Designing a minibinder against a RelE/ParE family toxin

The site on this bacterial type II toxin-antitoxin system toxin poses a mixed chemical problem. Leucine, methionine and phenylalanine side chains lie among acidic residues, beside an exposed strand edge, so a binder has to cover nonpolar surface while accommodating charges and backbone hydrogen bonds.

Target sequence: MKRVRFYPDAELELTDALQWYAHKKEGLDAEFMHCIDEALSRIVQNPFLFPLSLKKTRKTLVRKFPYIIYYAVGAEEIMIVAVFHTKRDPKHWQRRE

Starting binder, 82 residues: EIRYGPRYERIQLRWAVSYLGRMLAKGREEYAEAYDRAAELLAEAERLEASRIRDRRRARRLEEEAQEFLADFREAIRRELQ

The two are predicted to dock like this:
């Protein structure tokens, strides 16, 4: 089983997002963290499921939130390269029930 | 079971301390032990990160203890969100 590691920039991006949601509304940071965990679980279960993007990275959307996780698959580990806010159609950022 | 590196563990521990601290500030005293545990684990993680000498035994012990705490914590939070 591959270990999940974060690049320093991805760590900062995730930390900043958590702080933002914590200040925006009570409980929103917990929901965001839950959705991040879900996305990481999907990546680990099927590392090659999502298509390649530039620089030999793959990407997946974070459910319910306007964030994309970019990652690369190595021999021993999965590297989380970036956690970026998306600029896509606002309806893709709607909370989903 | 997913194995995370020390960066994600620190992110989760920092978040846990922040979340639990907010709960205590609101009078939810049932979170006091969890807060103390999260703070203890975070402090050890920060010390190991700052250290110039790698201590493999301490790092492995921290990883195991943090993963156990965070798994229980995430499950408890997940139930709260339902």
């Amino acid at each position: 089983m591959k270990r999940v590691r974060f690049y320093p920039d991805a760590e900062l991006e995730l930390t900043d997002a958590l702080q933002w949601y914590a200040h925006k509304k009570e409980g929103l940071d917990a929901e965001f963290m839950h959705c991040i965990d879900e996305a990481l679980s999907r990546i680990v279960q099927n590392p090659f499921l999502f298509p390649l993007s530039l620089k030999k990275t793959r990407k997946t959307l974070v459910r319910k939130f306007p964030y994309i996780i970019y990652y690369a698959v190595g021999a021993e580990e999965i590297m989380i390269v970036a956690v970026f806010h998306t600029k896509r159609d606002p309806k893709h950022w709607q909370r989903r029930e | 079971e997913i194995r995370y590196g020390p960066r994600y563990e620190r992110i989760q521990l920092r978040w846990a301390v922040s979340y639990l601290g907010r709960m205590l500030a609101k009078g939810r005293e049932e979170y006091a032990e969890a807060y103390d545990r999260a703070a203890e684990l975070l402090a050890e993680a920060e010390r190991l990160e700052a250290s110039r000498i790698r201590d493999r035994r301490r790092a492995r012990r921290l990883e195991e203890e943090a993963q156990e705490f965070l798994a229980d914590f995430r499950e408890a939070i997940r139930r709260e969100l339902q």

All structures and binding outcomes here come from computational prediction, and none is measured. Each variant is compared with the reference, the best design so far, which changes only when a variant improves on it. Edits are always to the binder, whose opening loop pairs with the target strand while helices 1 and 3 meet the target's helices.

The first variant is Trp15→Val/Lys26→Tyr, in helix 1. Trp15 covers target Leu18, Asp29, Ala30 and Met33 and hydrogen-bonds to Asp29, while Lys26 forms a salt bridge with target Glu26. With these edits in place, the binder is predicted to bind less well. Valine loses Asp29, tyrosine trades the salt bridge for a hydrogen bond and packing, and backbone hydrogen bonds near the target strand disappear. Either edit could be responsible.

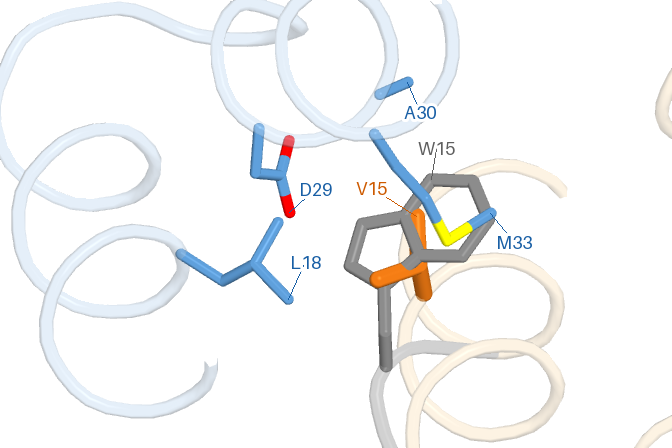
Trp15→Val beside target Leu18, Asp29, Ala30 and Met33, with the old side chain gray, the new one orange and target residues blue. Throughout, dashed lines are the polar contacts of just the one model drawn; the text follows the consensus of the predictions, so the two can differ.

Trp15→Val/Tyr35→Phe combines the same replacement of tryptophan with an edit in helix 2, where Tyr35 has no steady target contact. Should this pair be adopted, the model expects a weaker hold on the target. Val15 reaches only target Leu18 and Ala30, and Phe35 stays off the interface. Reduced coverage is a plausible cause, though the edits are not separated.

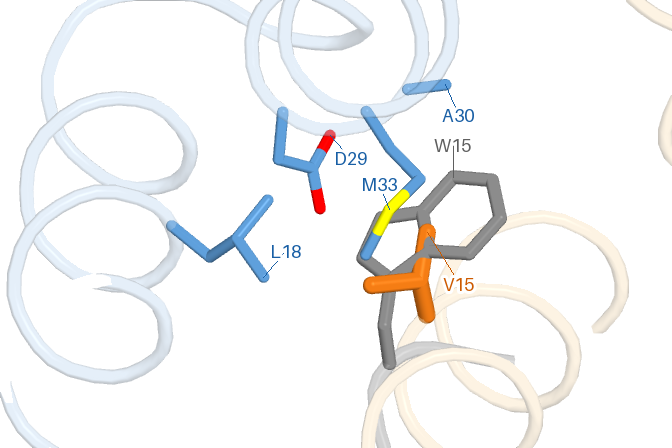
Trp15→Val with target Leu18, Asp29, Ala30 and Met33.

Trp15→Val/Arg78→Pro changes the tryptophan together with a helix 3 arginine that rests against target His34. Due to these edits, the predicted interaction is severely undermined. No reliable binding arrangement emerges. Proline lacks a backbone NH and may disrupt helix 3, compounding the change at position 15.

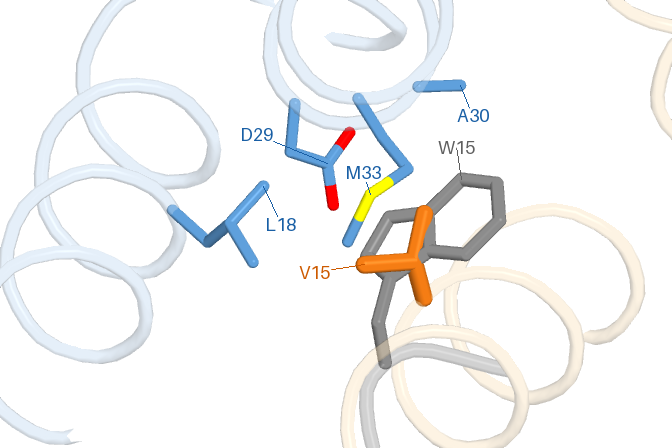
Trp15→Val and target residues Leu18, Asp29, Ala30 and Met33.

Glu1→Met/Ala76→Ile alters the N-terminal residue, which grazes target Met1, and a helix 3 alanine with no steady target contact. The pair helps predicted binding and becomes the reference. Neither new side chain gains a contact, although binder Ile77 now meets target Ala30 and some packing is lost elsewhere. The contacts do not explain the gain.

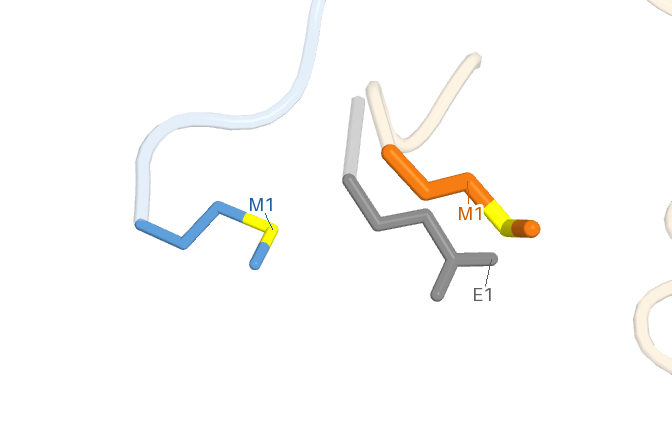
Glu1→Met near target Met1.

Arg22→Leu/Glu63→Ile replaces the residues that form salt bridges from helix 1 to target Asp29 and from helix 3 to target Arg3. This variant is expected to bind far less tightly than the reference. Leu22 only brushes target Glu26, and Ile63 makes no lasting contact. Nonpolar side chains cannot pair with these charges, which probably accounts for the loss.

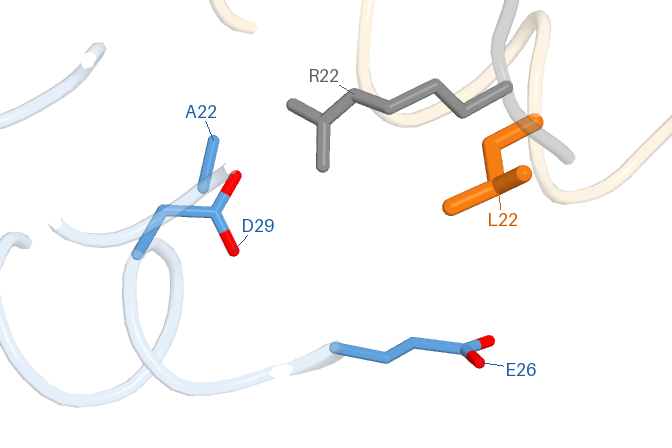
Arg22→Leu with target Ala22, Glu26 and Asp29.

Ile11→Val/Trp15→Val shrinks both the helix 1 isoleucine lying on target Glu11 and Leu14 and the tryptophan over the Leu18 and Met33 patch. With both in place, predicted binding is about the same. The valines retain target Leu14, Leu18 and Met33, and binder Arg10 gains a salt bridge to target Glu11. Valine at 15 is thus tolerable here, perhaps because a smaller residue at 11 compensates.

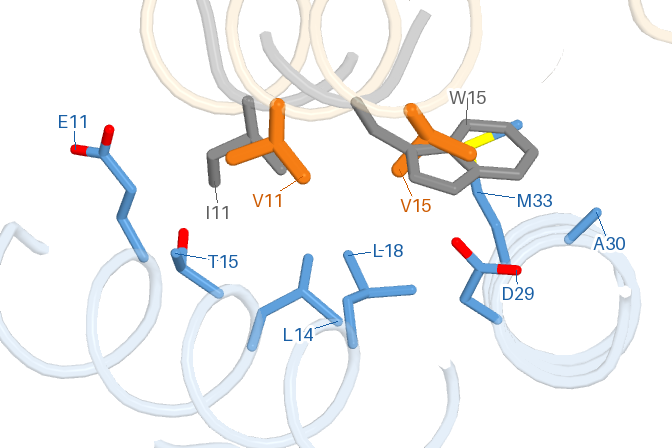
Ile11→Val/Trp15→Val with target Glu11, Leu14, Thr15, Leu18, Asp29, Ala30 and Met33.

Gln12→Ala shortens a helix 1 residue that only skims target Met33. Should it be adopted, the target is predicted to be held far more tightly, and this variant becomes the reference. Alanine also just skims Met33, so new contacts are not the explanation. It may stabilize the helix, or spare a polar side chain an awkward place beside nonpolar surface.

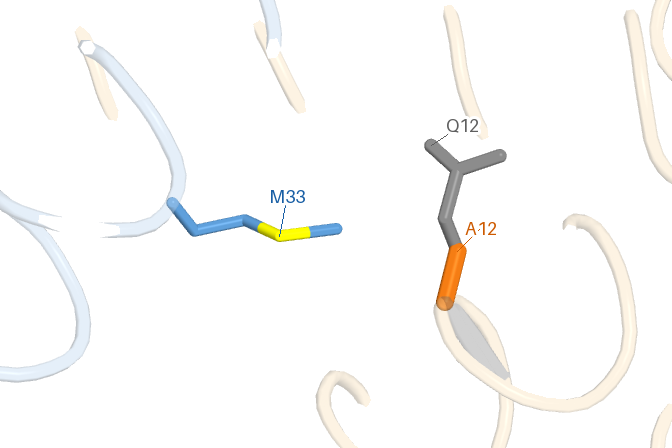
Gln12→Ala next to target Met33.

Ile11→Ala/Trp15→Phe returns to the residues covering target Glu11 and Leu14 and the patch around Leu18 and Met33. Due to this pair, the modelled interaction is reinforced, and both edits are carried forward. Phenylalanine keeps tryptophan's packing partners without its hydrogen bond. Alanine keeps Leu14 and leaves Glu11, which binder Arg10 now engages. Better access to that acid may contribute, but neither edit can be credited alone.

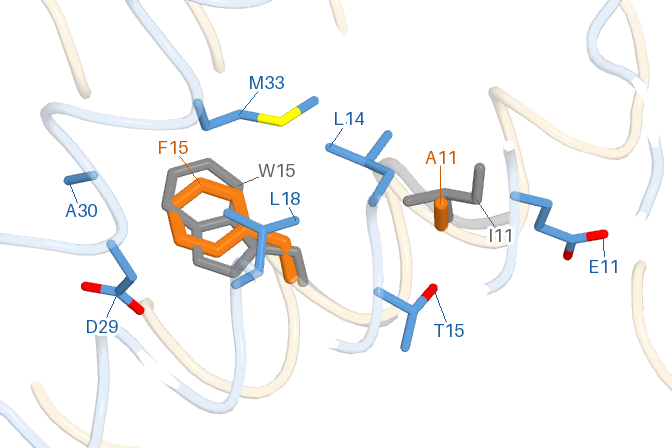
Ile11→Ala/Trp15→Phe with target Glu11, Leu14, Thr15, Leu18, Asp29, Ala30 and Met33.

Ala12→Gly/Tyr19→Phe trims helix 1 where it grazes target Met33 and lies on target Ala30. The combination hurts predicted binding. Both contacts persist, so the cause may be glycine's low helix propensity, although the missing hydroxyl could also matter.

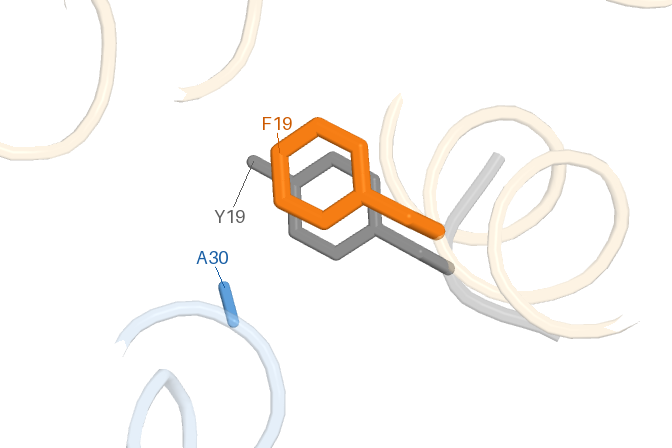
Tyr19→Phe beside target Ala30.

Pro6→Ser changes the start of helix 1, in marginal contact with target Arg3. The variant is expected to bind about as well as the reference. Serine makes no steady contact, and binder Tyr4 gains a backbone hydrogen bond to that arginine. This position appears peripheral.

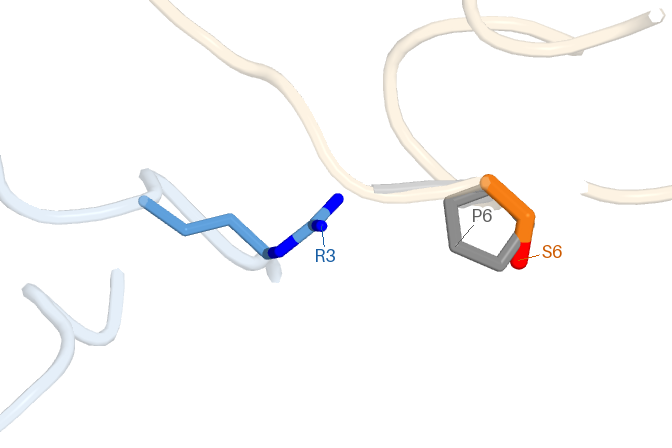
Pro6→Ser near target Arg3.

Ile2→Phe enlarges the loop residue that sits on target Val4, Ser41 and Val44. With it in place, computed binding is essentially unchanged. The ring adds target Leu40, but binder Tyr4 loses Val4 and Leu40, suggesting that packing is merely redistributed.

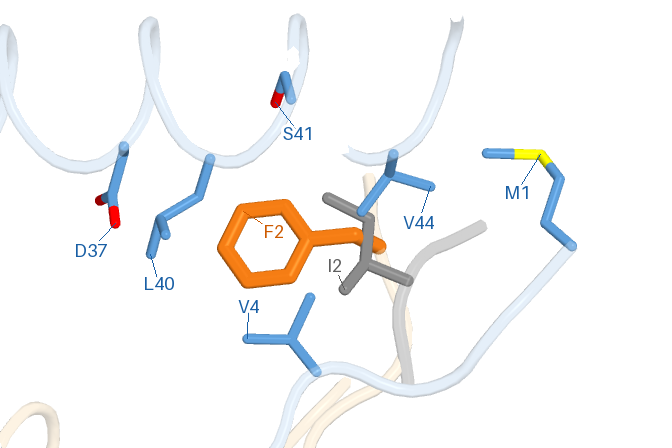
Ile2→Phe with target Met1, Val4, Asp37, Leu40, Ser41 and Val44.

In Tyr8→Ala/Lys26→Tyr, the original helix 1 tyrosine packs against target Phe6, Met33 and Leu40 and hydrogen-bonds to Asp37, while the lysine pairs with target Glu26. Should these edits be adopted, the predicted hold is far weaker. Ala8 retains only Phe6, and Tyr26 offers packing without a salt bridge. Removing a ring that serves both nonpolar and acidic partners is probably the larger cost, though it is not tested alone.

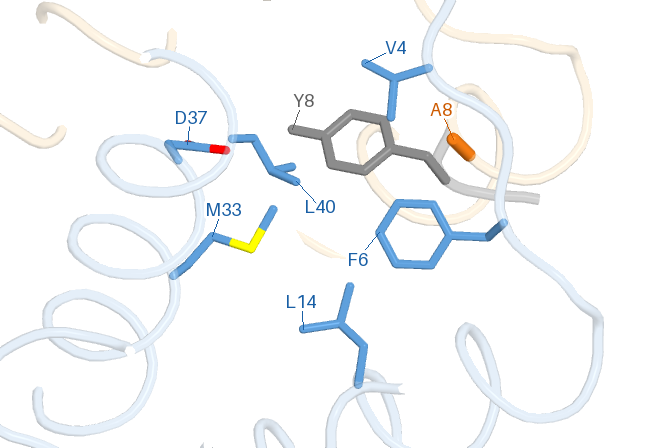
Tyr8→Ala with target Val4, Phe6, Leu14, Met33, Asp37 and Leu40.

Ala11→Arg/Arg22→Lys alters the contact with target Leu14 and the salt bridge to target Asp29. Due to these edits, the modelled interaction is greatly weakened. Arg11 bonds to target Glu11 and Thr15 but leaves Leu14, while binder Arg7 and Arg10 lose their bridges to Glu11. Lys22 scarcely reaches Asp29. The added arginine seems to compete with its neighbors, and lysine may be too short.

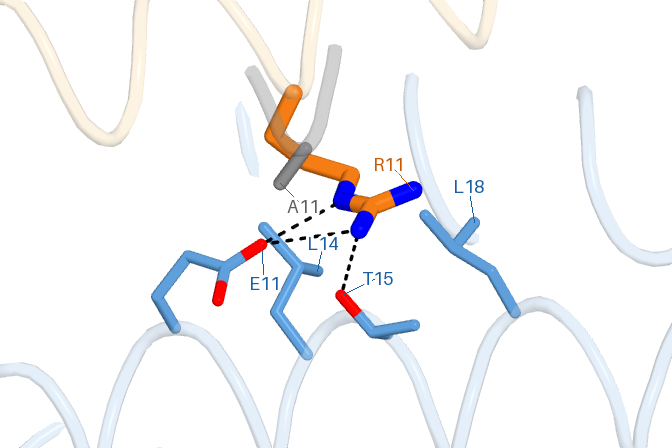
Ala11→Arg with target Glu11, Leu14, Thr15 and Leu18.

Ala11→Leu puts a larger nonpolar residue at the same contact with target Leu14. It makes little difference to predicted binding. Leucine adds packing on target Glu11 and Met33, but binder Arg10 loses its salt bridge, and the effects may cancel.

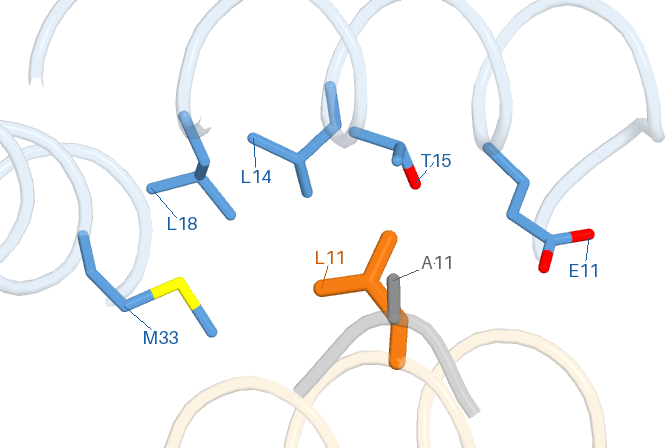
Ala11→Leu with target Glu11, Leu14, Thr15, Leu18 and Met33.

Arg10→Glu reverses a helix 1 charge paired with target Glu11. This variant is expected to bind far less tightly. Glu10 finds no steady partner, and the binder shifts, changing its backbone pairing with the target strand. Repulsion in place of attraction is the likely cause.

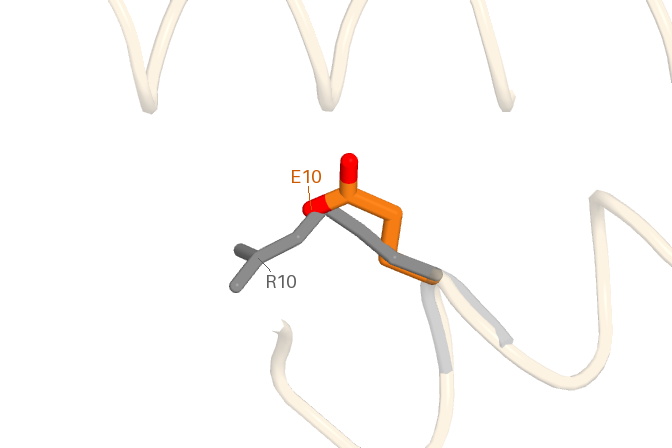
Arg10→Glu, with the old binder laid onto the new pose and no target residue close enough to draw.

Ile2→Tyr/Glu63→Asp changes the loop contact with target Val4, Ser41 and Val44 and the salt bridge to target Arg3. With this pair in place, predicted binding is poorer. Tyrosine loses Val4, and aspartate hardly reaches Arg3. Keeping the charge may not suffice when the side chain is shorter.

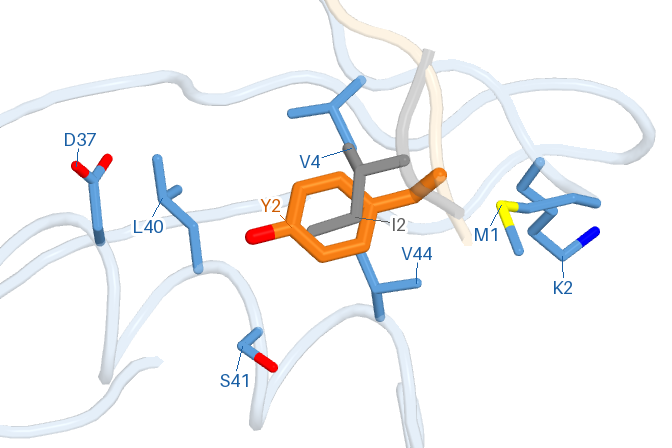
Ile2→Tyr with target Met1, Lys2, Val4, Asp37, Leu40, Ser41 and Val44.

Arg22→Val/Arg74→Trp replaces arginines in helices 1 and 3 that pair with target Asp29 and Asp37. Should it be adopted, the model holds the target far more weakly. Valine makes no steady contact. Tryptophan lies on target Met33 and Asp37, but binder Tyr8 loses its hydrogen bond to Asp37. The added packing apparently cannot make up for the lost polar bonds.

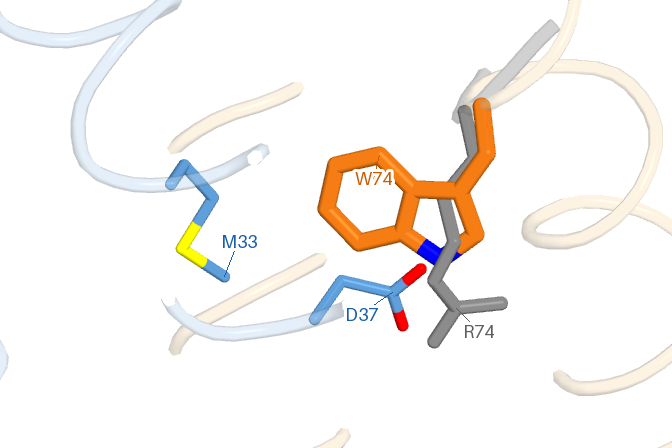
Arg74→Trp beside target Met33 and Asp37.

Ile77→Leu reshapes a helix 3 contact with target Ala30. The predicted interaction is essentially undisturbed. Leucine also reaches target Met33, while binder Ala11 loses target Leu14. Either aliphatic shape seems adequate.

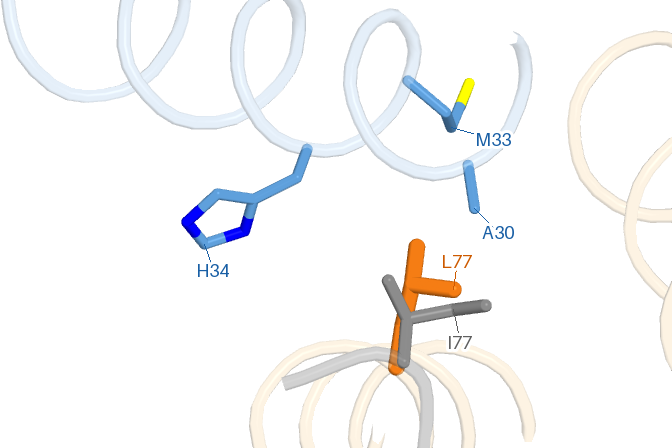
Ile77→Leu with target Ala30, Met33 and His34.

Ile2→Trp/Pro6→Arg changes the residue on target Val4, Ser41 and Val44 and the proline that grazes target Arg3. The pair hurts predicted binding. Tryptophan loses Ser41, and Arg6 has no steady partner. The indole may fit poorly, or the new positive charge may be unwelcome near target Arg3.

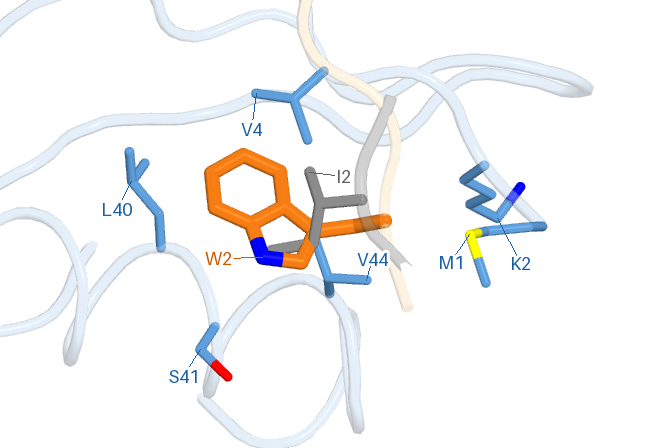
Ile2→Trp with target Met1, Lys2, Val4, Leu40, Ser41 and Val44.

The best design overall carries Glu1→Met/Ile11→Ala/Gln12→Ala/Trp15→Phe/Ala76→Ile. It has a confidently modelled interface and is predicted to bind far better than the starting binder.

Final sequence: MIRYGPRYERAALRFAVSYLGRMLAKGREEYAEAYDRAAELLAEAERLEASRIRDRRRARRLEEEAQEFLADFREIIRRELQ

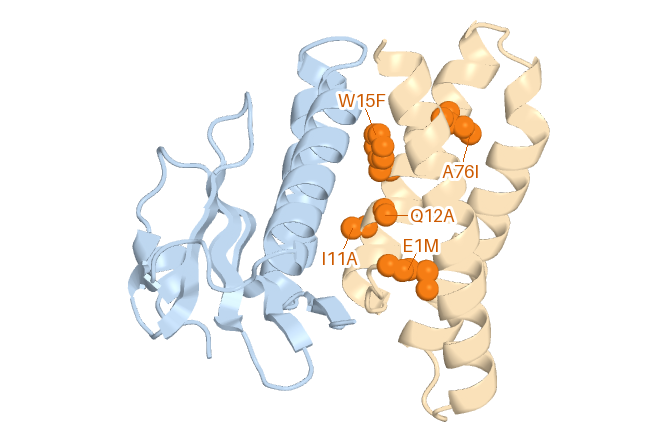
The final complex, with the target pale blue, the binder pale orange and side chains that differ from the start as orange spheres.

The predictions favor a binder with aromatic side chains on the target's nonpolar surface: Tyr8 over Phe6, Met33 and Leu40 with a hydrogen bond to Asp37, and Phe15 over Leu18, Ala30 and Met33. They favor alanine at binder position 12 and a nonpolar residue at 11, where extra bulk brings no gain. In the loop, binder Arg3 and Gly5 pair through their backbones with target Val4, and position 2 accepts isoleucine or phenylalanine.

Around this core, the predictions favor long, complementary charges: binder Arg7, Arg10 and Arg14 at target Glu11, Arg22 at Asp29, Lys26 at Glu26, Arg74 at Asp37, and Glu63 at Arg3. The clearest thing to avoid is an acid at position 10. Evidence from paired edits also argues against shortening or neutralizing the salt-bridging residues, removing the Tyr8 ring, crowding target Glu11 with another arginine, placing tyrosine or tryptophan at 2, and introducing glycine or proline within a helix.